Designing a minibinder against TusD

The target is the sulfurtransferase complex subunit TusD from Aliagarivorans.

Target sequence: MSRYTLIVTSPVYGHQGCATALNLARAILEEGHTLHAVFFYQEGVSNALATTMPAGDEIDMVKQWQQLKYDSACQLLVCSAAAQRRGVLGQEEGEQRNIISDGFGQTGLAEMSIAMLEADKVVRL

Starting binder sequence: GSKKKKKKAKLVIKAMKRIFKRYAKNPTEKTRKKAIKKMKKLEEENPEAFDYLADHLGVFEYEIEAKDNGYIEIFADFDDDENDKVEVPDFQ

A model of the two together, with the target as the first chain:
Amino acid sequence: MSRYTLIVTSPVYGHQGCATALNLARAILEEGHTLHAVFFYQEGVSNALATTMPAGDEIDMVKQWQQLKYDSACQLLVCSAAAQRRGVLGQEEGEQRNIISDGFGQTGLAEMSIAMLEADKVVRL
Amino acid sequence: GSKKKKKKAKLVIKAMKRIFKRYAKNPTEKTRKKAIKKMKKLEEENPEAFDYLADHLGVFEYEIEAKDNGYIEIFADFDDDENDKVEVPDFQ
Repeated sequence: MSRYTLIVTSPVYGHQGCATALNLARAILEEGHTLHAVFFYQEGVSNALATTMPAGDEIDMVKQWQQLKYDSACQLLVCSAAAQRRGVLGQEEGEQRNIISDGFGQTGLAEMSIAMLEADKVVRL
Repeated sequence: GSKKKKKKAKLVIKAMKRIFKRYAKNPTEKTRKKAIKKMKKLEEENPEAFDYLADHLGVFEYEIEAKDNGYIEIFADFDDDENDKVEVPDFQ
């Protein structure tokens, strides 16, 4: 049994990286391992947006991450600086500006480093 | 300016790499807690540098050296070949 932290840098749509990351996260849990955290960095911060409207034939990635958190108790962590630069604002920027989905927590690079140190294995996608 | 922020960011990267490297040399629960404490302190002392790293230097990757307990080699580095590798476990 190993503790995993995933670092997701792929944008929520228009790229297969996030779907791959989600599939890996689920496989980790199915194999009897644990997820400590999923950290969204760079373009990956778009995975936390409450404001995306996927097409009818697209997977709702944000709901899938929220379900993963519910099923595994993992942390969903969004890099605040990367998010701010990309217009993904959260509670820290004011309640009225918050477009980060429930279940995602704003944090920084130090907390990403800590999540890596607290994990047995780290995978970047 | 941005040159000053970039210089501070490089010093912070070196400090972060030192924290990971020291932990990897003797990976125990005690040294893990110590590494985490040092990481938190480093951010407290250098918040602008951490923000700069998150935005301006592209992908910031850590390699944690593989040890007997199955750690993946994750190392934040300027060396692209060896230090950027990520090991994905076989689930088949």

All structures and binding outcomes here are computed, not measured.

Characterise the effect of the binder substitution F20I on predicted binding to the target.

Result: Unfavourable; predicted binding suffers. A branched aliphatic side chain replaces an aromatic ring in helix 1. Neither design docks reliably, so contacts cannot explain the loss. The starting design remains the parent, meaning the best design so far.

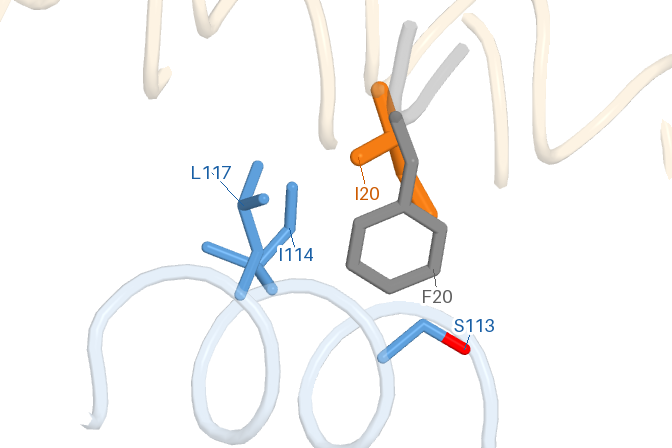
F20I with target S113, I114 and L117; close-ups show the old side chain in gray, the new one in orange and target residues in blue. Only one of the repeated predictions is pictured each time, with dashes for its possible hydrogen bonds; the text follows the consensus of the predictions, so the two can differ.

True or false: compared with the parent, H56K changes predicted binding very little.

Result: False; predicted binding deteriorates. A loop histidine becomes a flexible, positively charged lysine. The binder's placement stays uncertain, leaving the cause unknown, and H56 is retained.

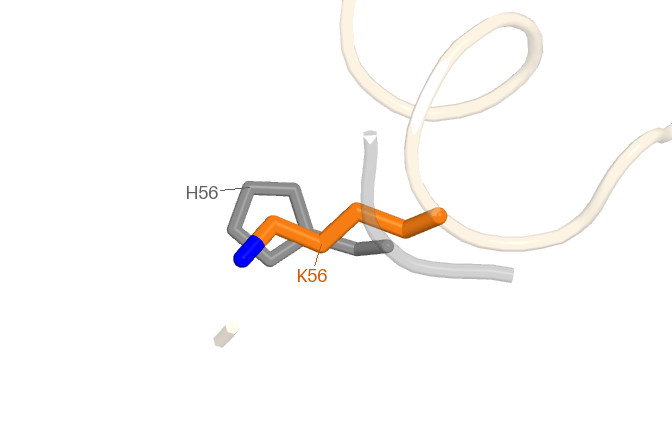
H56K, with no target residue near enough to draw.

Does I36A/V86L/P89R improve predicted binding, or is it a liability?

Result: Neither; it is predicted to be neutral. The candidate shrinks a side chain in helix 2, and enlarges one and swaps proline for arginine in strand 3. No dependable interface appears, and the parent stands.

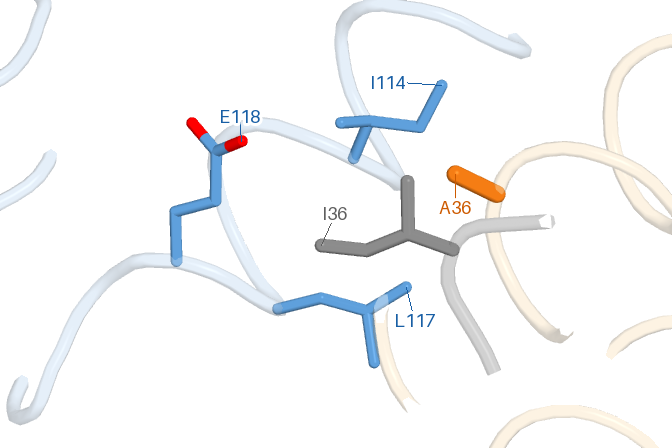
I36A with target I114, L117 and E118.

Characterise the effect of G70F on predicted binding.

Result: Unfavourable; binding is expected to suffer. Glycine allows loop conformations that phenylalanine disfavours, which may matter here, but there are no trustworthy contacts to consult. G70 stays.

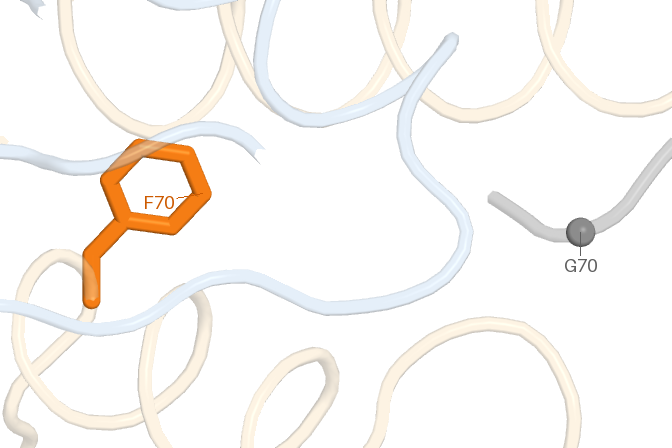
G70F, with no target residue within drawing range.

True or false: R32K/L53K/D55E changes predicted binding very little.

Result: False; it deteriorates in the model. The substitutions in helix 2 (R32K) and a loop (D55E) preserve charge, while L53K adds one to helix 3. With docking still unresolved, none can be singled out, and all are dropped.

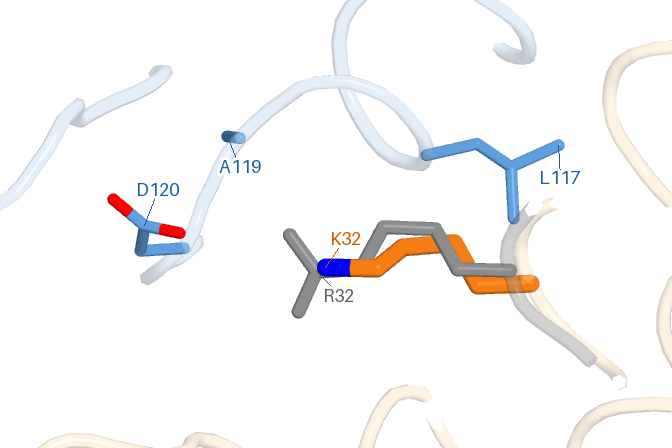
R32K with target L117, A119 and D120.

Does M39W improve predicted binding, or is it a liability?

Result: It is a predicted liability. A bulky, rigid ring may fit helix 2 less well than flexible methionine, though no reliable complex supports that inference. M39 is kept.

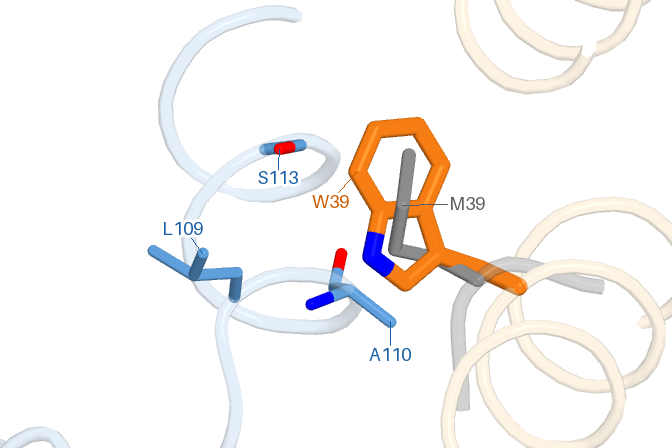
M39W with target L109, A110 and S113.

Characterise the effect of F20Y/L53R/Y62W on predicted binding.

Result: Neutral; predicted binding is essentially unaltered. Position 20 in helix 1 and position 62 in strand 1 remain aromatic, and helix 3 gains a charge. The binder still finds no definite site, and the parent is unchanged.

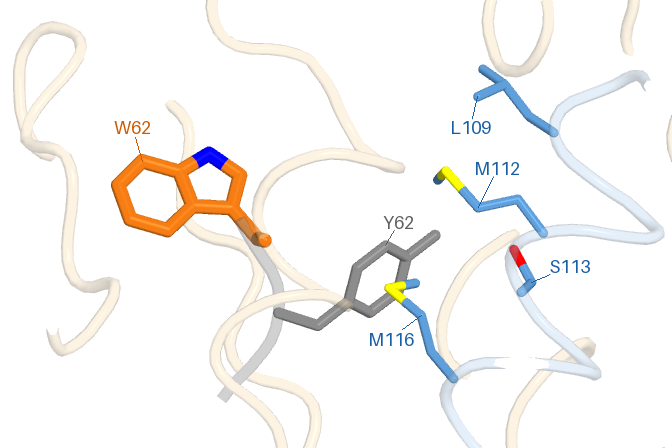
Y62W with target L109, M112, S113 and M116.

True or false: D55L changes predicted binding very little.

Result: True, according to the prediction. Replacing this loop's negative charge with a hydrophobic side chain leaves docking uncertain, so the tie says little about what the position needs. D55 stays.

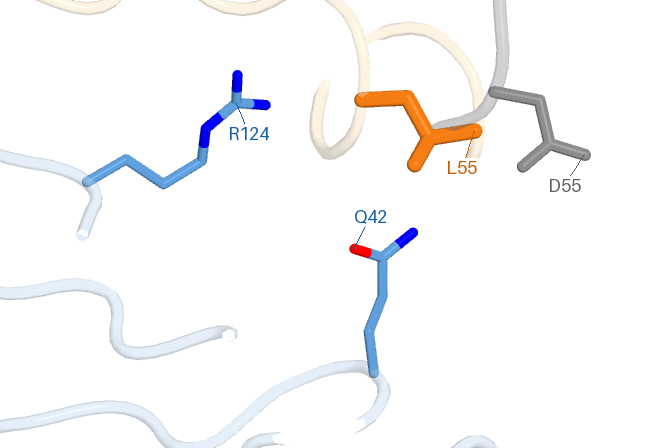
D55L with target Q42 and R124.

Does M39N/L53I/I72M improve predicted binding, or is it a liability?

Result: It is computed to be a liability. Helix 2 gains a polar residue, while helix 3 and strand 2 each trade one hydrophobic shape for another. No credible contacts explain the decline, and the candidate is set aside.

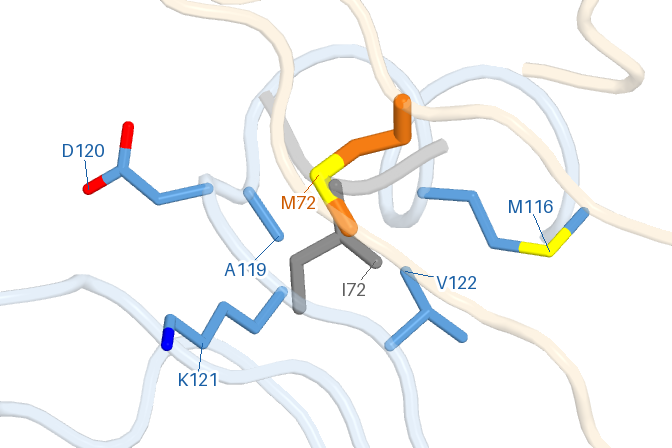
I72M with target M116, A119, D120, K121 and V122.

Characterise the effect of A54S/L57V on predicted binding.

Result: Favourable; predicted binding improves, and the binder now docks in a defined position. Its loop residue S54 grazes target Y41, C79, A81 and L109, and V57 in strand 1 forms a backbone hydrogen bond to target Y41. Valine favours extended backbones and may help present the strand, although the pair is not tested separately. This candidate becomes the parent.

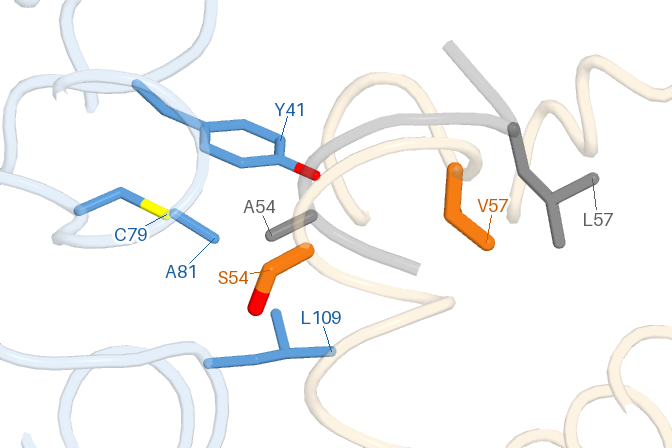
A54S/L57V with target Y41, C79, A81 and L109.

True or false: compared with the new parent, F20S/G58H/V59R changes predicted binding very little.

Result: False; predicted binding deteriorates sharply, and the defined docking is lost. In the parent, F20 of helix 1 rests against target S113, M116 and L117. In strand 1, G58 brushes target Q42, and V59 nestles against target I7, Y41 and R124.

Serine cannot cover a hydrophobic patch as phenylalanine does, arginine would bring a positive charge beside target R124, and histidine adds bulk. Any of these could contribute, and none is carried forward.

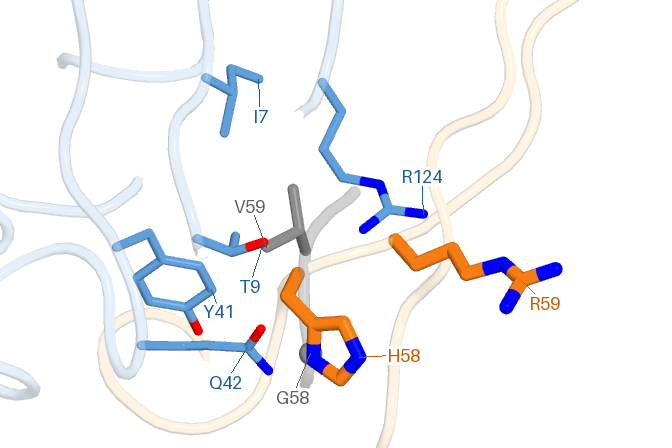
G58H and V59R with target I7, T9, Y41, Q42 and R124.

Does K17L/G58V/F60D improve predicted binding, or is it a liability?

Result: It improves predicted binding. In strand 1, F60 has no lasting target contact, whereas D60 forms a salt bridge with target R124. V58 gives up glycine's light touch on target Q42, and position 17 in helix 1 makes no consistent contact as either residue. Binder V57 also gains packing against target L109, and V59 against target M116.

The charge pair is a plausible reason for the gain, as is a strand stiffened by valine, but neither is isolated. All three substitutions enter the parent.

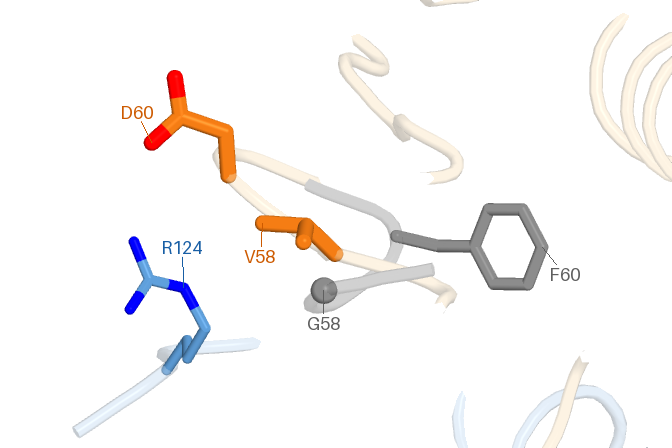
G58V and F60D with target R124.

Characterise the effect of E61T on predicted binding.

Result: Favourable; modelled binding improves. E61 in strand 1 has no persistent partner on the target, while T61 lies against target V122 and V123 and hydrogen-bonds to the backbone of R124. Threonine's branched shape, methyl group and hydroxyl probably suit this target strand, which offers both nonpolar side chains and backbone polar groups. Binder S54 loses a backbone hydrogen bond to target Y41, but the net gain makes this the parent.

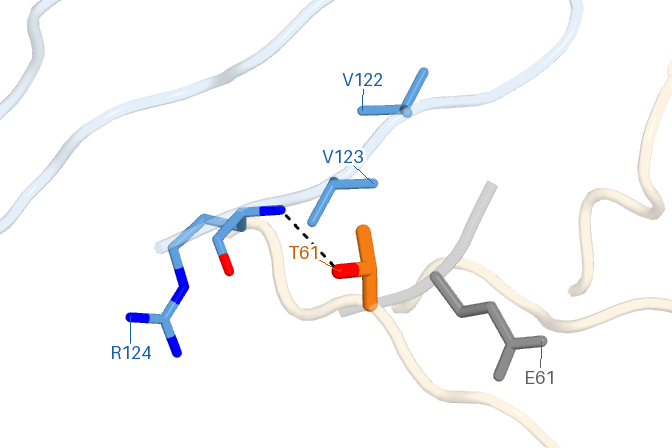
E61T with target V122, V123 and R124.

True or false: Y23E/D60M changes predicted binding very little.

Result: False; binding is predicted to deteriorate greatly. Position 23 in helix 1 still touches target L117, but now sets a charged group against leucine in place of a ring. In strand 1, M60 only skims target R124, and the salt bridge is gone. Binder T61 loses its contact with target V123 and its hydrogen bond to R124, and I74 leaves target M116.

A new contact between binder M39 and target L117 does not compensate. Both substitutions plausibly hurt, in unknown shares, and the parent keeps Y23 and D60.

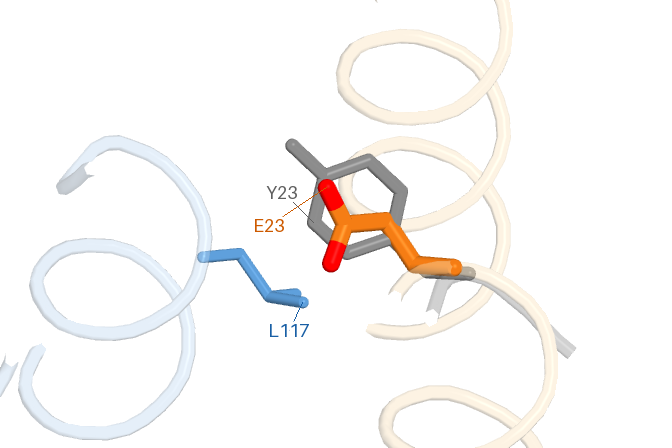
Y23E with target L117.

Does D90Q improve predicted binding, or is it a liability?

Result: It improves computed binding. In the loop near the binder's C-terminus, D90 touches target K121 and forms a salt bridge with it. Q90 gives up that bridge but lies along both K121 and V122, hydrogen-bonding to the V122 backbone. Binder N69 gains a hydrogen bond to target K121, and binder Q92 pairs its backbone with that of target D120.

The longer, neutral amide seems to fasten the tail to the target's backbone, which may be worth more than an exposed charge pair. Q90 joins the parent.

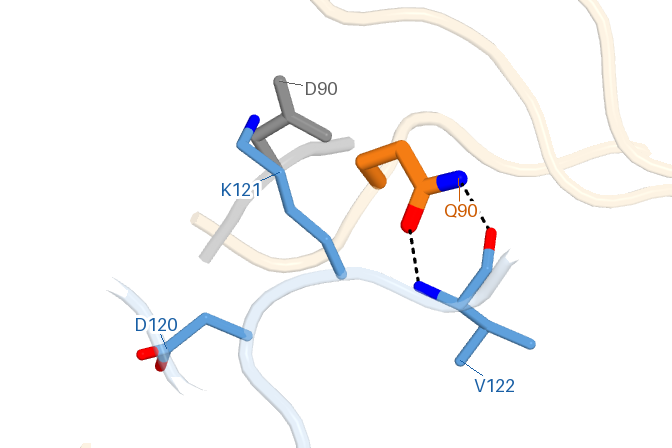
D90Q with target D120, K121 and V122.

Characterise the effect of R32H/I36N/F50M on predicted binding.

Result: Strongly unfavourable; predicted binding suffers badly. In helix 2, H32 keeps arginine's contacts with target L117 and E118 and adds a hydrogen bond to E118, but loses the salt bridge to D120. I36 covers target I114, L117 and E118, whereas N36 packs only against I114 and hydrogen-bonds to E118. In helix 3, M50 touches target L109 and A110, as F50 does.

Elsewhere, binder A35 leaves target L117, N69 loses its bond to target K121, and D55 trades packing on target Q42 for a backbone hydrogen bond. Binder M39 reaches target A110, and D51 gains a backbone hydrogen bond to target R85. The new hydrogen bonds apparently cannot replace the lost hydrophobic cover and charge pairing, though no single substitution can be blamed. The parent stands.

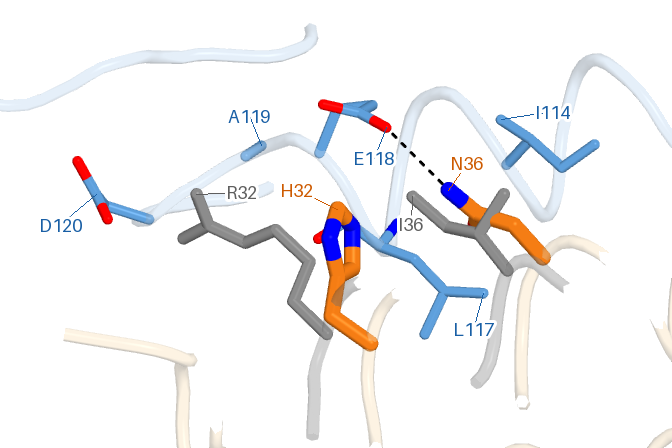
R32H/I36N with target I114, L117, E118, A119 and D120.

The best design overall carries K17L/A54S/L57V/G58V/F60D/E61T/D90Q. It has a confidently modelled interface and is predicted to bind far better than the start.

Final binder sequence: GSKKKKKKAKLVIKAMLRIFKRYAKNPTEKTRKKAIKKMKKLEEENPEAFDYLSDHVVVDTYEIEAKDNGYIEIFADFDDDENDKVEVPQFQ

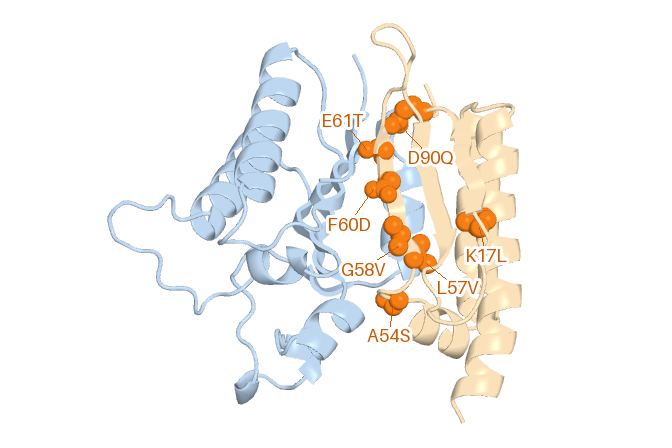
The whole final complex, with the target in pale blue, the binder in pale orange and side chains that differ from the start as orange spheres.

Against TusD, the predictions favour hydrophobic cover for the target helix spanning L109 to L117. The binder supplies it with aromatic F20, Y23 and F50 and nonpolar M16, I36 and M39. They also favour compact, branched side chains in strand 1: V57 by target Y41 and L109, V59 against I7 and M116, and T61 along V122 to R124.

Around this core, the modelled interface pairs acidic binder D60 with target R124, acidic D55 with target R85 and R86, and basic R32 with target D120. At binder position 90, a neutral amide that reaches the target's V122 backbone is preferred to aspartate.

The predictions argue against small polar or charged residues at binder positions 20, 23, 36 and 59, and against removing the charges at 32 and 60, although each of those warnings comes from substitutions made in combination.